The target is a phage tail assembly chaperone-like domain-containing protein.

Target sequence: MANTLDEFRSERNAALQASDCLYLSDVQQKLELDEGSIATLDIYRQELRDATTGVTDDNASDAVLPKPVDPQIAAFLKIDIS

Starting binder: MRRAEFYRSLDDIRREYPDDREIQRIVDRIDRALDNAGDAASAEFHSTLRDLIMELFDVVDEREQ

In silico complex, binder last:
């Protein structure tokens, strides 16, 4: 739970790092990811990069990281999207 | 931008750093983790994979300095 902009940036950066492996075809193949799922990865990561816009120390406790829309991506990352 | 977005496969990374013993060892560890996974849905496999690939791209990013 972020209390500052720096904490929120760290959470956002961790989410980017956690998703890095999904770009490797070896990983995609092992996890049997659909081509449609792979195509959403750039969109999710751009949303993460954009997520800090307007976040300050005063409102960071209210800030929420974007979630992937794709169920296979979300499952791998342990993100509940139901 | 992390270098992960520039690659398509572990083989691409091997070819980019053919003489880098540290990168080659990390890639070998990732290959072994992929080969040894019995249940691709397991949380332990996912965590191991994320950690190894994070280590790999931290090293790759360091080399690009």
């Amino acid at each position: 739970m972020a209390n500052t902009l720096d904490e929120f940036r760290s959470e956002r950066n961790a989410a980017l790092q956690a998703s890095d492996c999904l770009y490797l075809s070896d990983v995609q193949q092992k996890l049997e990811l659909d081509e449609g799922s792979i195509a959403t990865l750039d969109i999710y990561r751009q949303e993460l990069r954009d997520a800090t816009t307007g976040v300050t120390d005063d409102n960071a406790s209210d800030a929420v990281l974007p979630k992937p829309v794709d169920p296979q991506i979300a499952a791998f990352l342990k993100i509940d999207i139901s | 931008m992390r270098r992960a977005e520039f690659y398509r496969s572990l083989d691409d990374i091997r070819r980019e750093y053919p003489d880098d013993r540290e990168i080659q060892r990390i890639v070998d560890r990732i290959d072994r983790a992929l080969d040894n996974a019995g249940d691709a849905a397991s949380a332990e496999f996912h965590s191991t994979l994320r950690d190894l690939i994070m280590e790999l791209f931290d090293v790759v990013d360091e080399r690009e300095q």

All structures and changes in binding described here are computed predictions, not measurements.

## Mutant 1

What happens when the binder's Glu22 changes to Arg and Ala33 to Leu?

The pair is predicted to improve binding and becomes the current lead. Neither helix 2 position steadily touches the target, before or after, so the effect may be indirect. Elsewhere, binder Arg8 gains a backbone hydrogen bond with target Tyr23, and the backbone of binder Ala41 bonds to target Lys78.

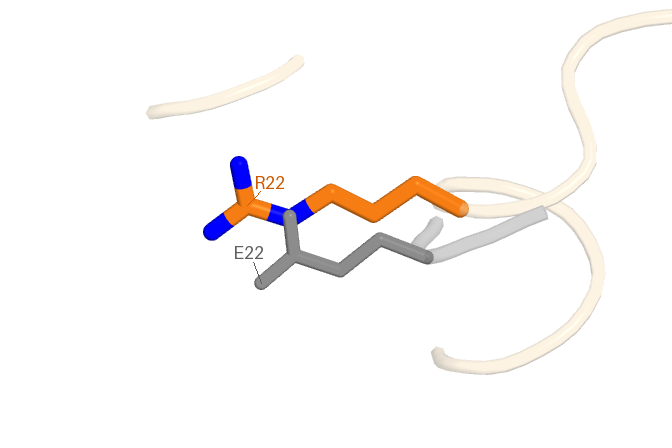
Glu22 to Arg, with the old side chain gray and the new orange; target residues, blue in other close-ups, are too distant to appear. Throughout, dashed lines are the polar contacts of just the one model drawn; the discussion ignores those that don't recur across predictions.

## Mutant 2

How does the binder respond to Arg8 to Leu with Phe45 to Trp?

This mutant is predicted to be strongly deleterious. Binder Arg8 had paired its backbone with target Tyr23 and Ser25, while binder Phe45 grazed target Leu31 and Phe76. The mutant cannot be placed reliably on the target, and neither mutation can be blamed separately.

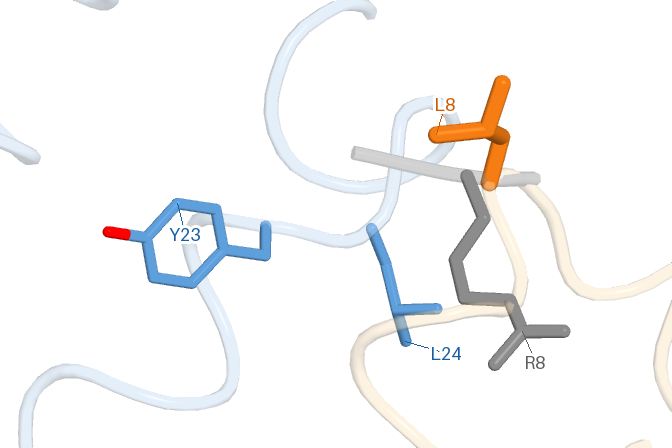
Arg8 to Leu, beside target Tyr23 and Leu24.

## Mutant 3

What does Phe57 to Leu do in helix 3?

It is predicted to impair binding severely. The Phe ring rests against target Leu24, whereas Leu only brushes target Asp20. The smaller side chain probably cannot cover the same hydrophobic surface.

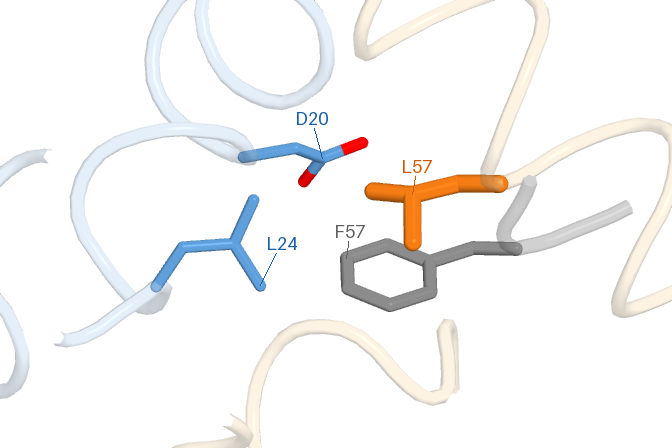
Phe57 to Leu, with target Asp20 and Leu24.

## Mutant 4

What follows from Tyr7 to Glu and Arg8 to Ser in the binder's opening loop?

The combination is predicted to be highly damaging, and no dependable binding arrangement emerges. Binder Tyr7 had leaned on target Tyr23 and Ile38 and hydrogen-bonded to the latter's backbone. A charged Glu may suit that surface poorly, though the mutation at position 8 could also matter.

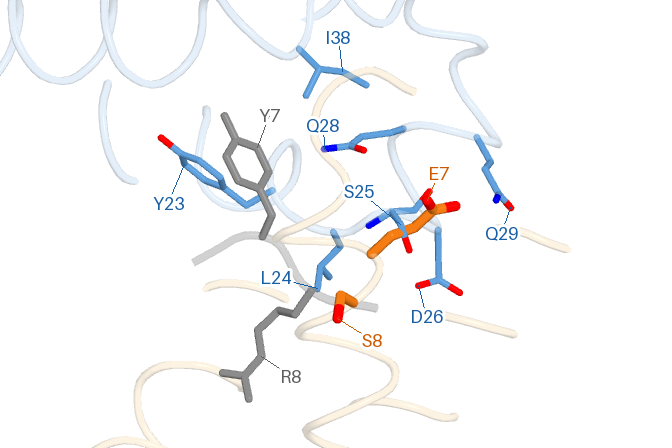
Tyr7 to Glu and Arg8 to Ser, overlaid on the earlier pose near target Tyr23, Ser25 and Ile38.

## Mutant 5

Does Ala40 to Pro with Ser47 to Asp make a difference?

Yes, it is predicted to be deleterious. Binder Pro40 meets target Lys30, and binder Asp47 forms a salt bridge with target Lys78, where the old residues made little or no contact. However, the backbones of binder Ala37 and Ala41 lose their hydrogen bonds to those same lysines, which may outweigh the gains.

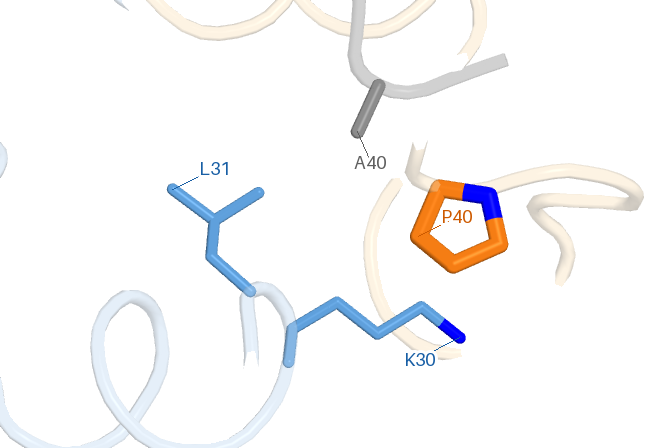
Ala40 to Pro, near target Lys30 and Leu31.

## Mutant 6

What about Ser47 to Asp alone?

Binding is predicted to be greatly impaired. Asp again pairs with target Lys78, but binder Ala41 loses its bond to that lysine, and binder Tyr7 and Arg8 let go of target Tyr23. The new salt bridge apparently does not repay the accompanying losses.

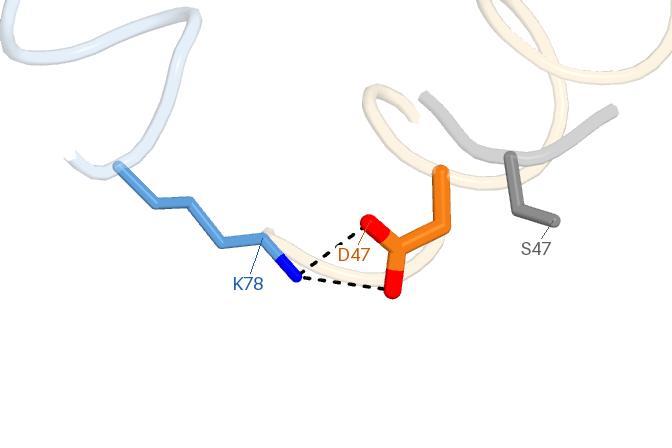
Ser47 to Asp, with target Lys78.

## Mutant 7

How do Phe45 to Ala and Arg50 to His fare together?

They are predicted to be very damaging. The binder shifts, and Ala45 lacks the ring's light contact with target Leu31 and Phe76. Binder Arg50 had lain against target Gln17 and Ala18; His touches Ala18 and Cys21 and bonds to the Ala18 backbone. Lost hydrogen bonds to target Lys30 and Lys78 may count for more.

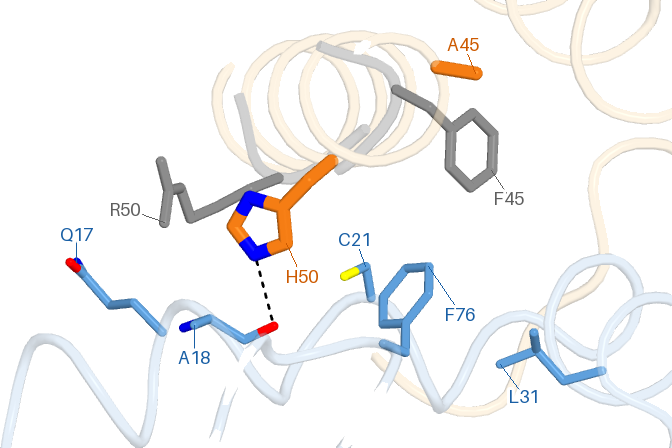
Arg50 to His and Phe45 to Ala, among target Gln17, Ala18, Cys21, Leu31 and Phe76.

## Mutant 8

What comes of the aromatic exchanges Tyr7 to Trp and His46 to Tyr?

A sharply deleterious effect is predicted, with no trustworthy placement of the binder. Its Tyr7 had contacted target Tyr23 and Ile38, and its His46 target Phe76. Both replacements are larger, so crowding is plausible at either site.

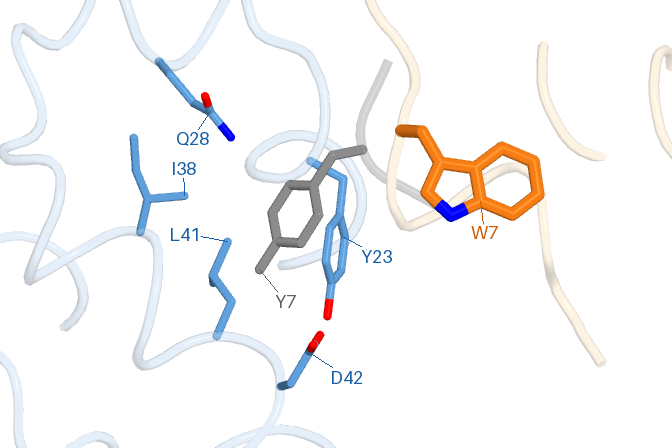
Tyr7 to Trp, overlaid on the earlier pose near target Tyr23, Ile38 and Leu41.

## Mutant 9

What if Leu34 changes to Trp and Ile53 to Leu?

These mutations are predicted to impair binding substantially. Binder Trp34 still touches target Asp26, Val27 and Lys30 but loses the backbone hydrogen bond to Lys30. Binder residue 53 keeps target Cys21 while trading Asp20 and Leu24 for Val27. The binder also shifts, suggesting that side-chain shape matters as well as hydrophobicity.

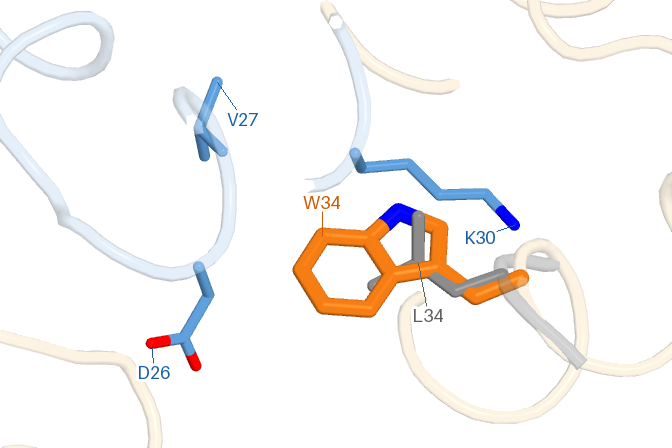
Leu34 to Trp beside target Asp26, Val27 and Lys30, with the old binder overlaid on the new pose.

## Mutant 10

Where do Leu10 to Lys and Leu34 to Asp take the design?

The result is predicted to be severely damaging, leaving the binder's position uncertain. Its Leu10 had covered target Leu24 and Asp26, and its Leu34 target Asp26, Val27 and Lys30. Although the new charges look complementary to Asp26 and Lys30, this patch seems to prefer nonpolar contact.

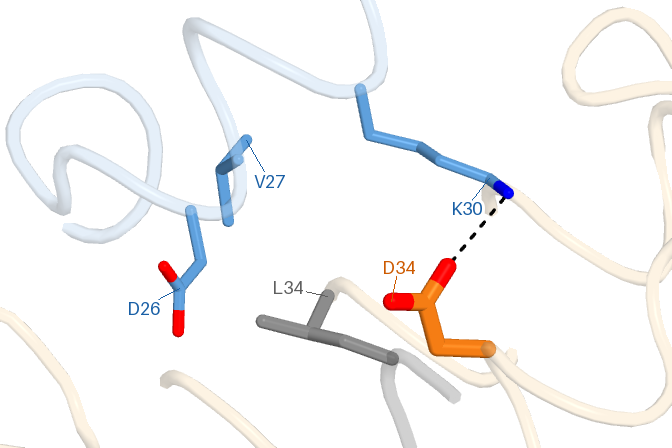
Leu34 to Asp, with target Asp26, Val27 and Lys30.

## Mutant 11

How does Ser47 to Asp behave alongside Phe6 to Lys?

The pair is predicted to be beneficial and is carried into the current lead. The binder shifts: its Asp47 both lies against target Lys78 and forms a salt bridge with it, its His46 bonds to the target's Ala75 backbone, and its Phe45 meets target Lys30.

Since Asp47 alone fares badly, the mutation at position 6 makes the difference in this setting. Neither Phe6 nor Lys6 steadily contacts the target, so the influence is presumably indirect.

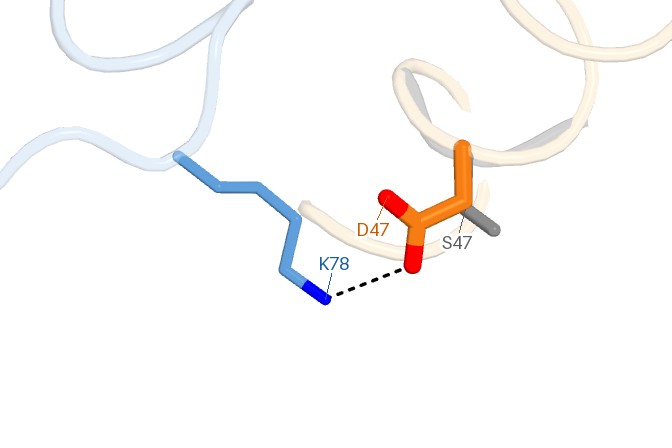
Ser47 to Asp beside target Lys78, with the old binder overlaid on the new pose.

## Mutant 12

What is the effect of Ser9 to Thr with Arg50 to Trp?

It is predicted to be strongly deleterious. Binder residue 9 skims target Leu24, Ser25 and Asp26 either way. In the current lead, Arg50 hydrogen-bonds to the backbone of target Phe76; Trp gives this up and sits against target Ala18, Leu77 and Lys78. Binder His46 also loses target Ala75, so the bulky ring may unsettle its neighbors.

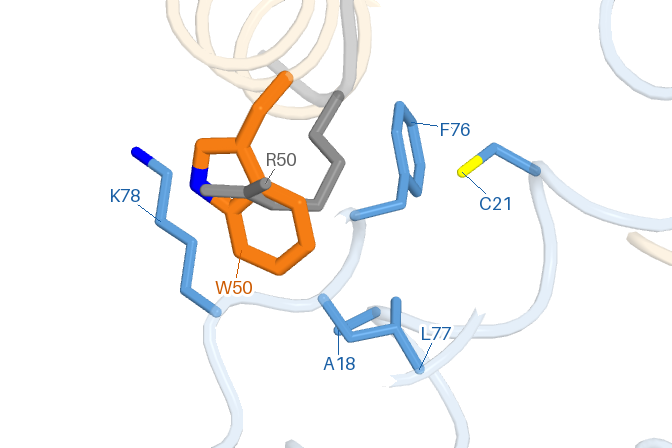
Arg50 to Trp, among target Ala18, Phe76, Leu77 and Lys78.

## Mutant 13

How do Leu10 to Asp and Leu34 to Ile affect binding?

They are predicted to impair it heavily, and no reliable complex results. Both binder leucines had touched target Asp26. Asp10 might repel that residue, while Ile34, branched nearer its backbone, might fit differently against target Lys30.

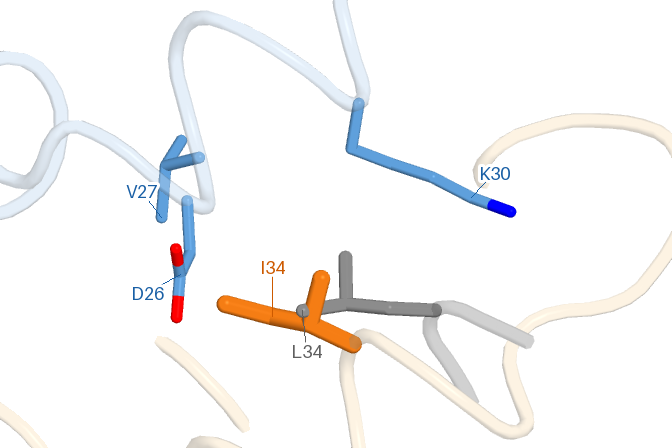
Leu34 to Ile, with target Asp26, Val27 and Lys30.

## Mutant 14

What happens with Tyr7 to Pro and Met54 to Leu?

This mutant is predicted to be highly damaging and has no well-defined placement. Binder Tyr7 had only grazed target Leu24, while binder Met54 rested on target Gln17. Pro could distort the loop, or Leu could lack the reach of Met.

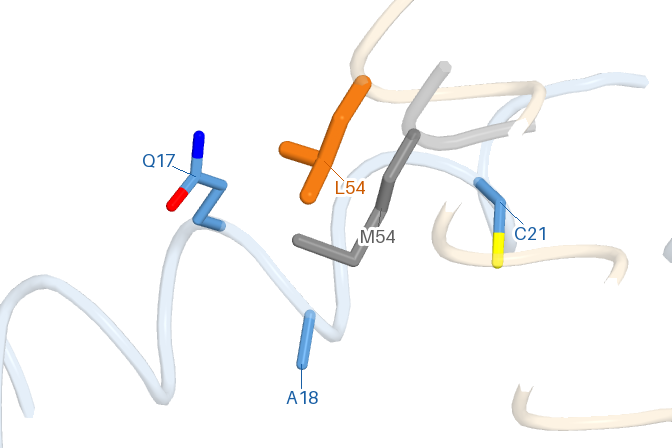
Met54 to Leu, near target Gln17, Ala18 and Cys21.

## Mutant 15

What does Ala40 to Pro do by itself?

It is predicted to be advantageous and joins the current lead. Both Ala and Pro merely brush target Lys30 and Leu31, so contacts do not explain the gain. Pro may steady the binder's loop, which would also fit its softening of the Asp47 penalty in mutant 5 relative to mutant 6.

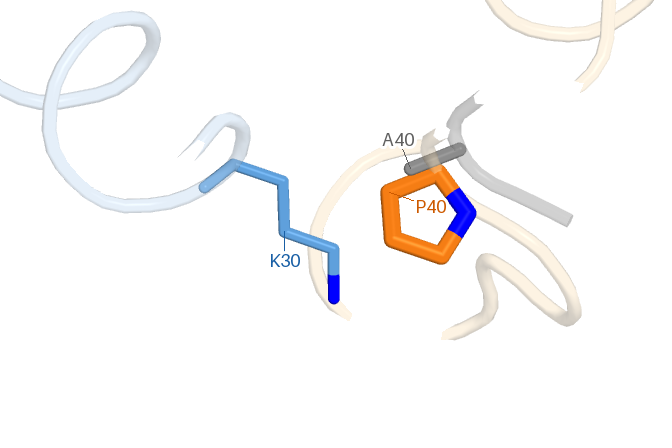
Ala40 to Pro, beside target Lys30.

## Mutant 16

What comes of turning acids into amides, Asp31 to Gln and Asp51 to Asn?

Binding is predicted to improve, and both mutations are kept. Binder Asp31 had sat near the like-charged target Asp26, while Gln31 makes no lasting contact. Relief of repulsion is a likely reason, although position 51, with no steady target contact in either form, may contribute.

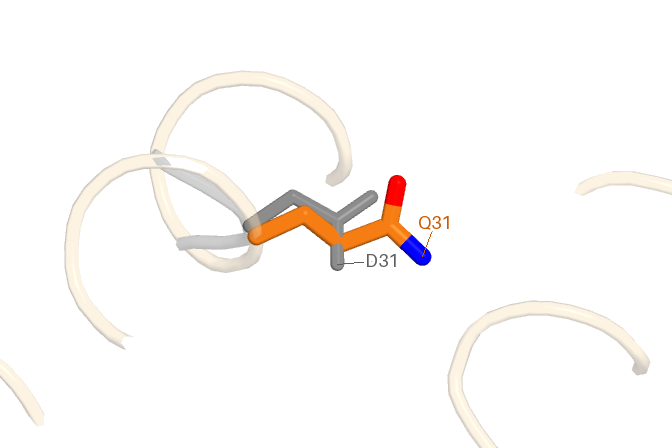
Asp31 to Gln, with no target residue near enough to be drawn.

## Mutant 17

How does the current lead respond to Phe45 to His and Arg50 to Lys?

The pair is predicted to be severely deleterious. Binder residue 45 loses target Lys30. Binder Lys50 touches target Ala18 and Phe76 but lacks arginine's hydrogen bond to the Phe76 backbone. Positive charge alone may be insufficient there, though either mutation could be responsible.

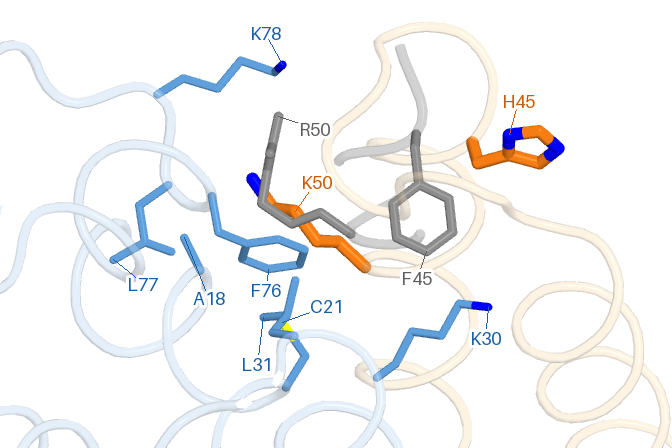
Arg50 to Lys and Phe45 to His, among target Ala18, Lys30, Phe76 and Lys78.

## What the target favors

The best design overall is mutant 16, predicted to bind far better than the start. It carries Phe6 to Lys, Glu22 to Arg, Asp31 to Gln, Ala33 to Leu, Ala40 to Pro, Ser47 to Asp and Asp51 to Asn.

Final binder: MRRAEKYRSLDDIRREYPDDRRIQRIVDRIQRLLDNAGDPASAEFHDTLRNLIMELFDVVDEREQ

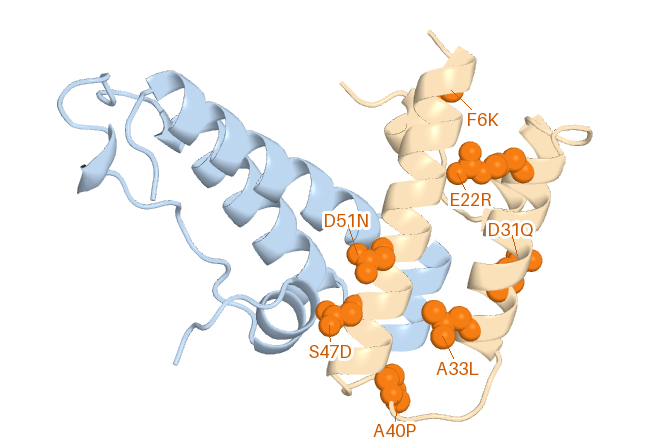
The final complex, with the target pale blue, the binder pale orange and the mutated side chains as orange spheres.

The predictions favor a hydrophobic binder face: Leu10 and Leu34 against target Asp26, Phe45 against Lys30, Leu49 against Val27 and Phe76, and Ile53 and Phe57 against Leu24. Among these, only Phe57 is tested alone, and its ring is strongly preferred to Leu.

Around that face, they favor hydrogen bonds from binder Arg8, His46 and Arg50 to the backbones of target Ser25, Ala75 and Phe76, respectively. They also favor Pro at binder position 40, probably a neutral residue at 31, and Asp47 opposite target Lys78, provided binder Lys6 accompanies it.

On the evidence of paired mutations, they disfavor charging or reshaping the binder's interface leucines, replacing its Phe45 or Arg50, and altering its Tyr7 or Arg8.